Designing an antibody Fv against 8-oxo-dGTP diphosphatase

This site on an Actinomycetota 8-oxo-dGTP diphosphatase poses a problem of mixed chemistry. Acidic side chains lie among arginines, aromatic rings and exposed backbone, and a binder has to make up for the water it strips from each polar group. All structures and outcomes here are computed, with binding predicted from a modelled interface rather than measured.

The target sequence: MRAPYAAAAAASIACAGMSGRSGDGFVRCSDGHTRWGVFGAAGVVFVLRPAGGLPLVMLQKRSAWAHEGGTWSCAGGAIDEGETPYEAALREASEEVGDIPPHHRELGEYVFAPAVDWQYTTVVLEVDEPFGASVNFETDAVAWVHLDDVDDMQLHAGFAAAWPHLRSIVEAAA

The starting Fv: VH: QVQLVQSGAEVKKPGASVKVSCKASGYPIYRAAIHWVRQAPGQGLEWMGEIIVGRGNTNYNEKFNTRVTMTRDTSTSTVYMELSSLRSEDTAVYYCVLLHQYGGILVDYYWGQGTTVTVSS VL: DIQLTQSPSFLSASVGDRVTITCSASTSLYSVEWYQQKPGKAPKLLIYTESSDQSGVPSRFSGSGSGTEFTLTISSLQPEDFATYYCHQFYPAYMTFGQGTKLEIK

Modelled complex:
Amino acid sequence: MRAPYAAAAAASIACAGMSGRSGDGFVRCSDGHTRWGVFGAAGVVFVLRPAGGLPLVMLQKRSAWAHEGGTWSCAGGAIDEGETPYEAALREASEEVGDIPPHHRELGEYVFAPAVDWQYTTVVLEVDEPFGASVNFETDAVAWVHLDDVDDMQLHAGFAAAWPHLRSIVEAAA
Amino acid sequence: QVQLVQSGAEVKKPGASVKVSCKASGYPIYRAAIHWVRQAPGQGLEWMGEIIVGRGNTNYNEKFNTRVTMTRDTSTSTVYMELSSLRSEDTAVYYCVLLHQYGGILVDYYWGQGTTVTVSS
Amino acid sequence: DIQLTQSPSFLSASVGDRVTITCSASTSLYSVEWYQQKPGKAPKLLIYTESSDQSGVPSRFSGSGSGTEFTLTISSLQPEDFATYYCHQFYPAYMTFGQGTKLEIK
């Protein structure tokens, strides 16, 4: 089913609207902030449960280029037109940390909605094995971190605000 | 430190084209957009369009849509703005403006030094 | 299309004066940015709503307003403040500027 704007183009076929348009770009949101993602953004927290051990989550370290450089967060990026947040999160993660293990289970999601016209959805996804070493990220760029140690890391402010909610999802699924 | 360095001044005849470059030292591919803004002598600022560095998609002001083309070369961290069918009223200083965001929350703005384009017979 | 209209277009004032420049938007906005531009230089971002990593902006500059009416106030003019000022908004993916207010010494 096409979105209402496809119908407003007076064409019933998708070729006029072209599915999969990139959501990459900056938009000014209704709360006055400029954010990345024309259609919003999504990310994923991968969870690993070792036998007999505490859950681990995957974090990645951001570049020191930005004023928030040297901070840890999850993989994520802009949602493309027509994608669900889940689809966007997995696509972005595969681009950033490598192929996603084929056996995985969605534990839940948390939506950060600071403005009526933009939101960031974080999907929580359990995997059976550690991964992420195969993408051109150094070990320092990707880490599996125990739930109890996440708050000890220098976290991106947005991720830090989301973390209590994400942690609750991980814990509830145990 | 991100810095934007633009190509030098150009003198063109009506009907010609001009291609202005904008090179970023430490040019981030991730979550970056280059906007182009021009200023005619004694006039205000006029937005021309943008290019998203990573995927190369563009968004142009309707006023320029038929005459402007923006491209990028990620290997050299350089973005180009080409304006065709030049007229005397295209005489202006042309600025590139980098919007860069790391981590999804804060946006930084960086302005190039400007490139003077003079269109005269 | 969003239009920004500044008032006044030209303002003459003395060092030490308090100056107010207004920006009217054709539609309701949450906020606007303010740029300062001196002759021969690129515009310098002066006031915006997001976290500031930009070089220090003197405390005498302040922005206010909402909806369709916004103001830039300079509480005590200094010699270096004589410049042209632009209001600016970014919506949704494009930039719009006011026509400018030139502030000159009296």

Numbering runs sequentially along each chain. Binder residues are marked VH or VL, and unmarked ones belong to the target. Each trial mutates the baseline, the best design so far.

Trial 1 combines VH R31->T, VL T49->E and VL P92->E, and the predicted hold on the target is looser than the baseline's. In CDR-H1, VH T31 still touches W36 but loses the arginine's hydrogen bond to the G76 backbone. VL E49 gains hydrogen bonds to H33 and T34, while VL E92 gives up a backbone pairing with R28. The pose shifts, and the blame cannot be divided from this trial alone.

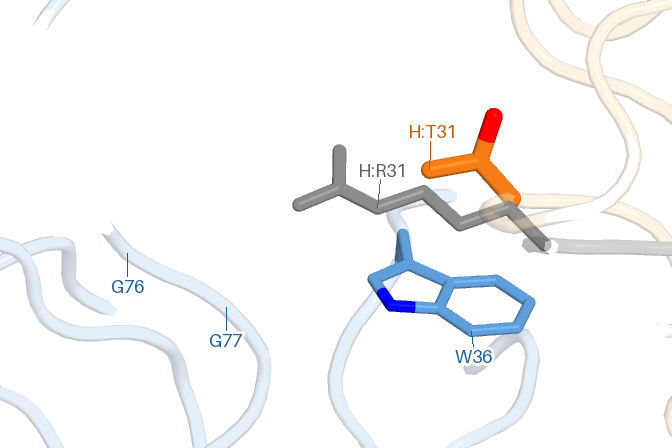
VH R31->T near target W36, G76 and G77, with the old side chain gray, the new one orange and target residues blue. Throughout, dashed lines are the polar contacts of just the one model drawn; some don't hold up in repeat predictions, and the text doesn't count them.

Trial 2 is VH R55->Y, and its computed effect on binding is strongly unfavorable. This CDR-H2 arginine forms salt bridges with D24 and D80 and a hydrogen bond to S22. With tyrosine, the Fv cannot be placed reliably, plausibly because a neutral ring cannot replace that charge pairing.

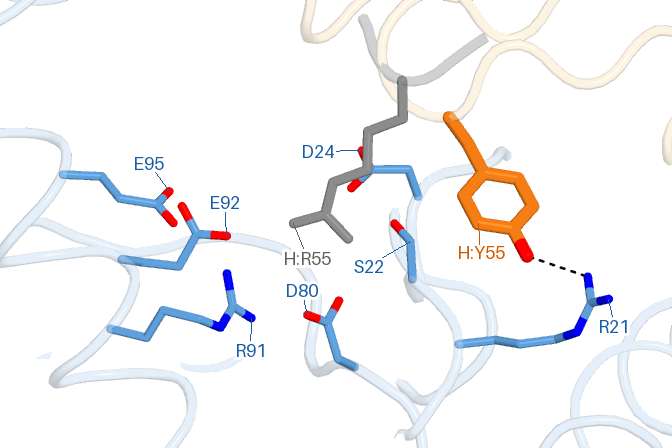
VH R55->Y near target S22, D24, D80 and R91.

Trial 3 makes VH Y30->R, VH L99->R and VH L106->F, and the variant is predicted to bind far worse than the baseline. Of the original residues, only VH L99 has a steady contact, against F26. Forcing a charge against that ring may be the trouble, but no dependable pose emerges to check this.

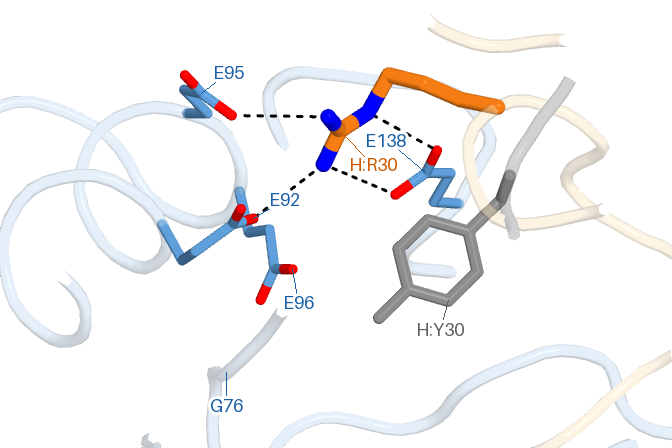
VH Y30->R near target E92, E95, E96 and E138.

Trial 4 takes VH R31->T alone, which likely loses to the baseline on predicted binding. The threonine settles against E138 in a shifted pose, and the contacts from this position to W36 and G76 disappear. Together with trial 1, this suggests that arginine's reach or charge matters here.

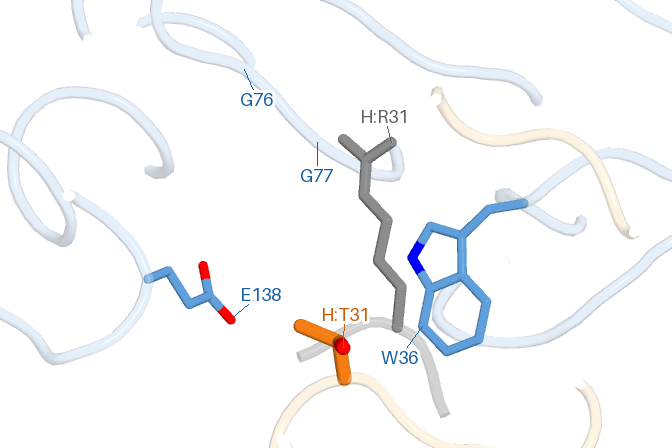
VH R31->T near target W36, G76, G77 and E138.

Trial 5 combines VH V107->I, VL S31->N and VL F90->Y, and the modelled grip is looser than the baseline's. VH I107 loses the valine's packing against F26 and T34. VL Y90 keeps those same partners but no longer rests on V27 and R28. VL N31 adds hydrogen bonds to R28 and G32, apparently too little to repay the lost packing.

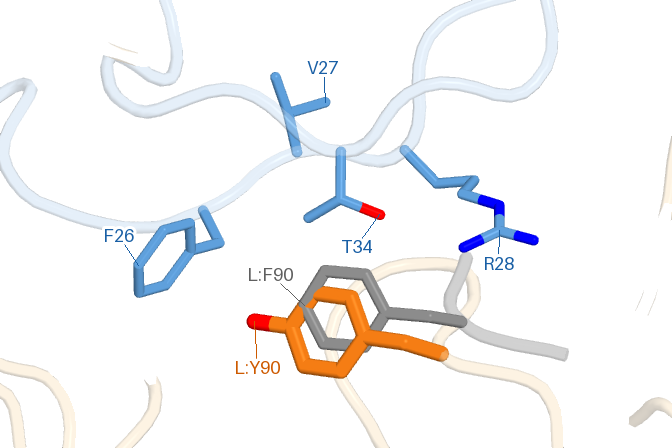
VL F90->Y near target F26, V27, R28 and T34.

Trial 6, VL Y30->L, has a strongly unfavorable predicted effect. The CDR-L1 tyrosine lies against target S30, D31 and G32, whereas the leucine variant finds no convincing placement. A flat ring probably covers this stretch better than a branched side chain.

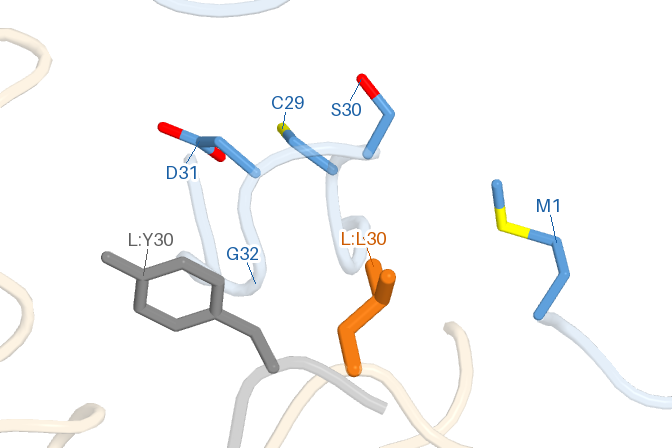
VL Y30->L near target S30, D31 and G32.

Trial 7 makes VH Y30->E, VH R55->S and VH N57->R, and computed binding is far worse than for the baseline. VH S55 only grazes S22, giving up the bridges to D24 and D80. VH R57 keeps a hydrogen bond to the D24 backbone but sits near the like charge of R21, and VH E30 hardly reaches the target. Losing VH R55 is a likely contributor, as in trial 2.

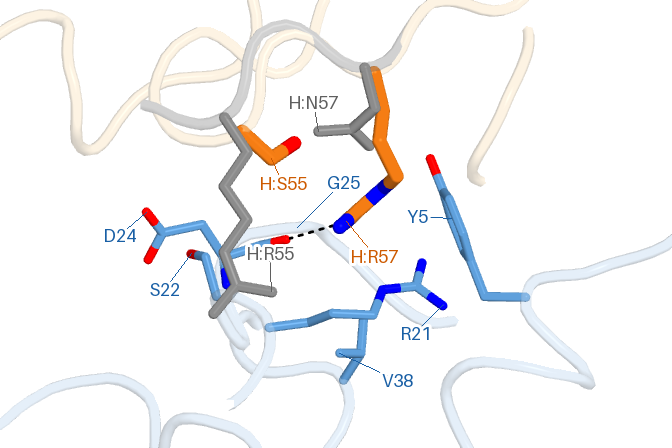
VH R55->S and VH N57->R near target R21, S22 and D24, with the old binder laid onto the new pose.

Trial 8, VL Y94->I, likely beats the baseline on predicted binding. Neither side chain at this CDR-L3 position touches the target consistently, so direct contacts do not explain the gain. The effect may be indirect, since VH Y30 gains a hydrogen bond to R62, VL Q89 gains one to R28, and VL P92 now meets Y5. The mutation is carried forward into the baseline.

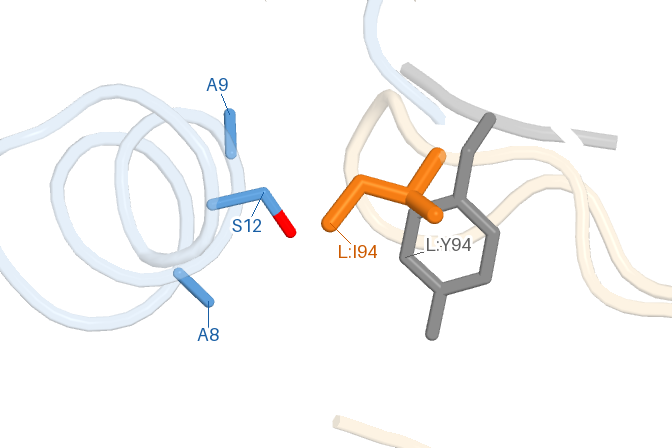
VL Y94->I with target A8, A9 and S12.

Trial 9 combines VH Y102->E, VH G103->L and VL P92->I, and the predicted hold is much looser than the new baseline's. VH E102 loses the tyrosine's faint contacts, while VH L103 presses on H156 and A157. VL I92 trades Y5 and the backbone pairing with R28 for packing against I13 and V27. The pose shifts, and even fresh salt bridges from VH R31 do not rescue it.

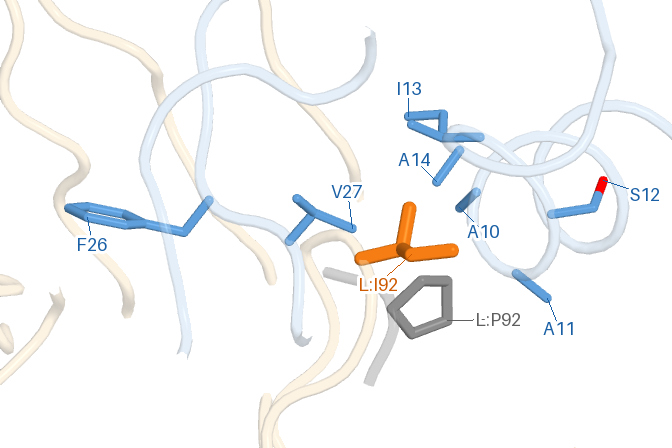
VL P92->I near target I13, F26 and V27, with the old binder laid onto the new pose.

Trial 10 isolates VH G103->L, and its modelled effect is strongly unfavorable. The CDR-H3 glycine just brushes E68, H156 and A157. Leucine packs against H156, but the Fv moves, parting VH Y30 from R62 and VH R31 from W36. The loop probably needs glycine's small size or backbone freedom, which could also explain much of trial 9.

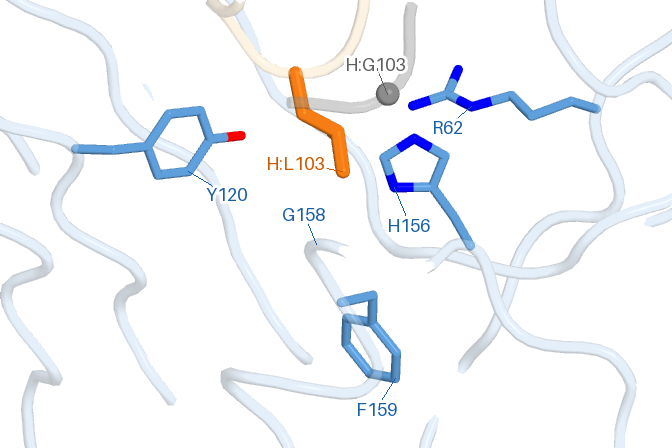
VH G103->L near target R62, Y120 and H156, with the old binder laid onto the new pose.

Trial 11 is VH G104->Y, which is expected to bind worse than the baseline. The tyrosine reaches F112, Y120 and G158, and the backbone hydrogen bond switches from H156 to R35. Hydrogen bonds elsewhere, to R62 and D24, vanish as the pose moves, so making room for the ring seems to cost more than it returns.

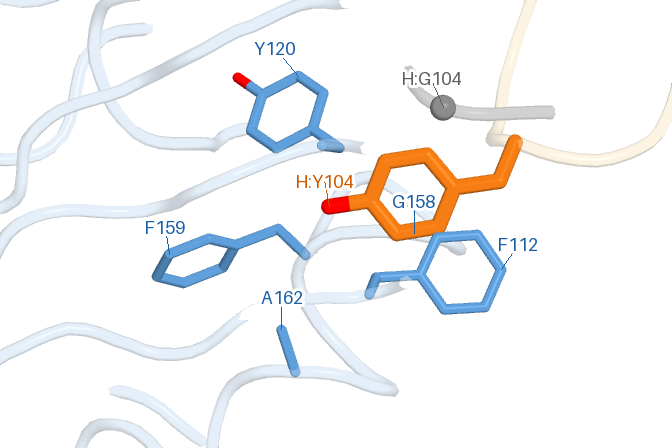
VH G104->Y near target F112, Y120 and G158, with the old binder laid onto the new pose.

Trial 12 makes VH A32->W, VH R55->K and VL F90->I, and likely loses heavily to the baseline on computed binding. VH W32 finds no lasting partner. VH K55 keeps bridges to D24 and E92 but drops those the baseline arginine makes to D80 and E95. VL I90 gives up the ring's packing across F26, V27, R28 and T34. Either loss could matter, and neither is tested alone.

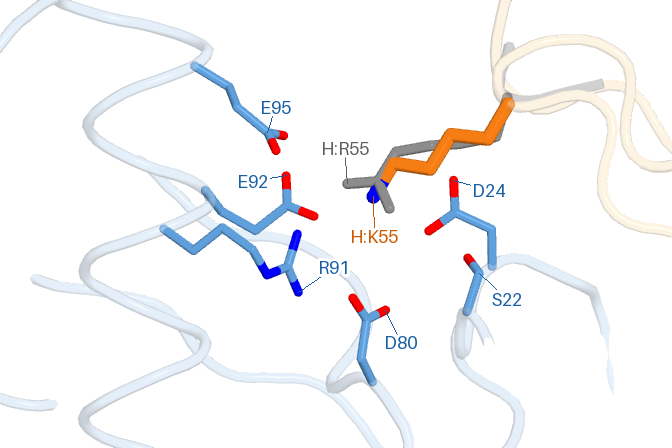
VH R55->K near target D24, D80, E92 and E95.

Trial 13 combines VH P28->S, VH A33->E and VH G54->R, and the predicted hold is firmer than the baseline's. Where proline rested on W65, VH S28 pairs with its backbone and touches F137. VH E33 keeps alanine's packing on F26, adding a hydrogen bond to that backbone and a salt bridge to R2. VH R54 replaces a glycine that had no regular contact and bridges D24, E92 and E95, despite nearby R91. In the shifted pose, VH R31 also pairs with E92 and E95. Better charge matching is a reasonable explanation, though no single mutation can take the credit. All three join the baseline.

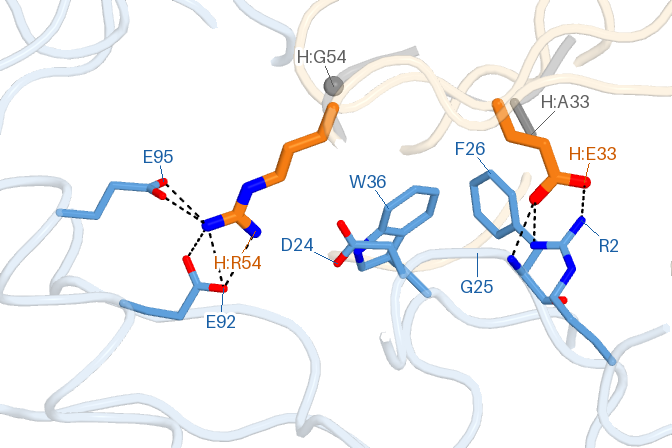
VH A33->E and VH G54->R near target R2, D24, F26, E92 and E95.

Trial 14 makes VH Y30->R, VH G103->L and VH L106->P, with an unfavorable predicted effect. VH R30 keeps E138 but loses F137, and VH L103 swaps a backbone hydrogen bond to E68 for contact with H156. VH P106 touches H33, abandoning the leucine's contacts with F26 and T34. The salt bridges to R2 also break, so the damage may have several sources.

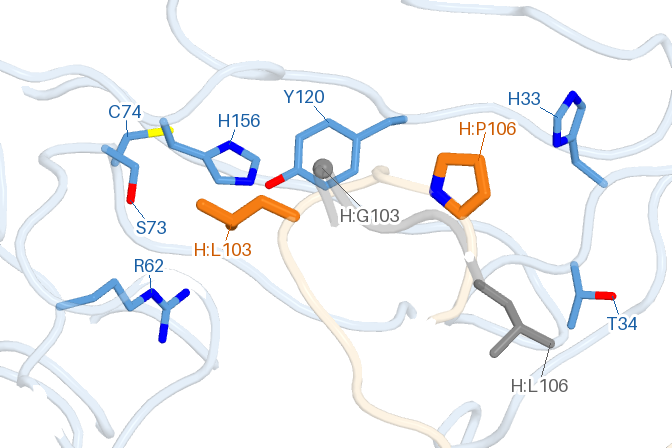
VH G103->L and VH L106->P near target H33, T34 and H156, with the old binder laid onto the new pose.

Trial 15 takes VH L106->P alone, and modelled binding is worse than the baseline's. Although it had no stable contact in the starting design, this leucine now lies against F26 and T34 and pairs with the T34 backbone. Proline keeps none of this, probably because it lacks both leucine's reach and a backbone NH, and constrains the loop.

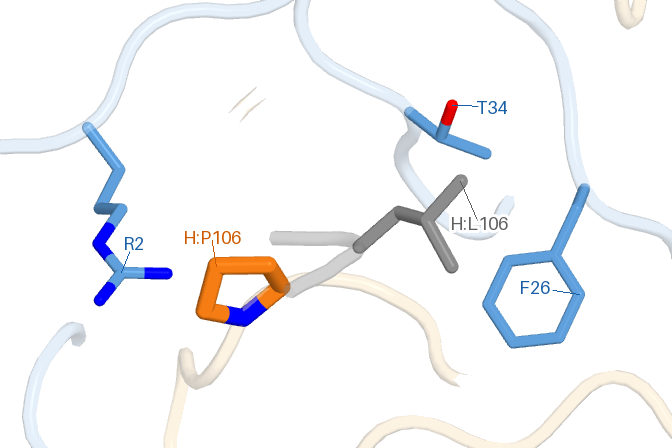
VH L106->P near target R2, F26 and T34.

The best design overall comes from trial 13 and carries VH P28->S, VH A33->E, VH G54->R and VL Y94->I. It is predicted to bind far better than the start, and its interface is modelled with confidence.

Its sequence: VH: QVQLVQSGAEVKKPGASVKVSCKASGYSIYRAEIHWVRQAPGQGLEWMGEIIVRRGNTNYNEKFNTRVTMTRDTSTSTVYMELSSLRSEDTAVYYCVLLHQYGGILVDYYWGQGTTVTVSS VL: DIQLTQSPSFLSASVGDRVTITCSASTSLYSVEWYQQKPGKAPKLLIYTESSDQSGVPSRFSGSGSGTEFTLTISSLQPEDFATYYCHQFYPAIMTFGQGTKLEIK

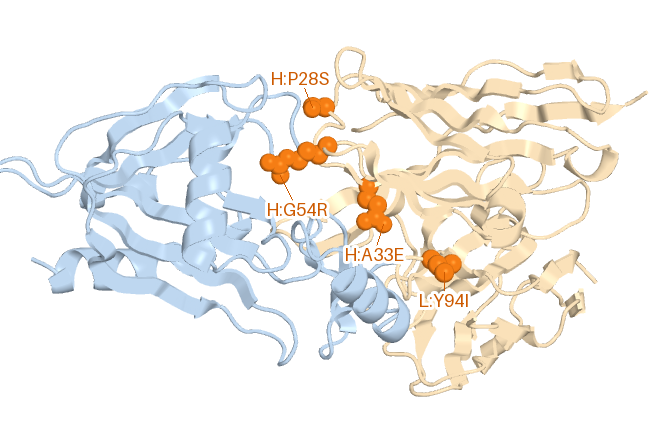
The whole final complex, with the target pale blue, the binder pale orange and side chains that differ from the start as orange spheres.

For this target, the predictions favor arginines at VH 31, 54 and 55, facing the acidic surface of D24, D80, E92, E95, E96 and E138. Glutamates answer the target's own arginines, with VH E33 and VH E50 on R2 and VL E33 on R28. Around F26 and T34 they favor nonpolar packing from VH L99, VH L106 and VL F90, with an aromatic ring at VL 30 over S30 and G32. Backbone hydrogen bonds from VH S28, VH G103, VH G104 and VH L106 complete the fit, and isoleucine is preferred to tyrosine at VL 94 for unclear reasons.

They argue against replacing VH R31 or VH R55, trading the VL Y30 ring for leucine, putting proline at VH 106, or adding bulk at VH 103 and 104, where new local packing comes with a shifted pose and lost contacts elsewhere.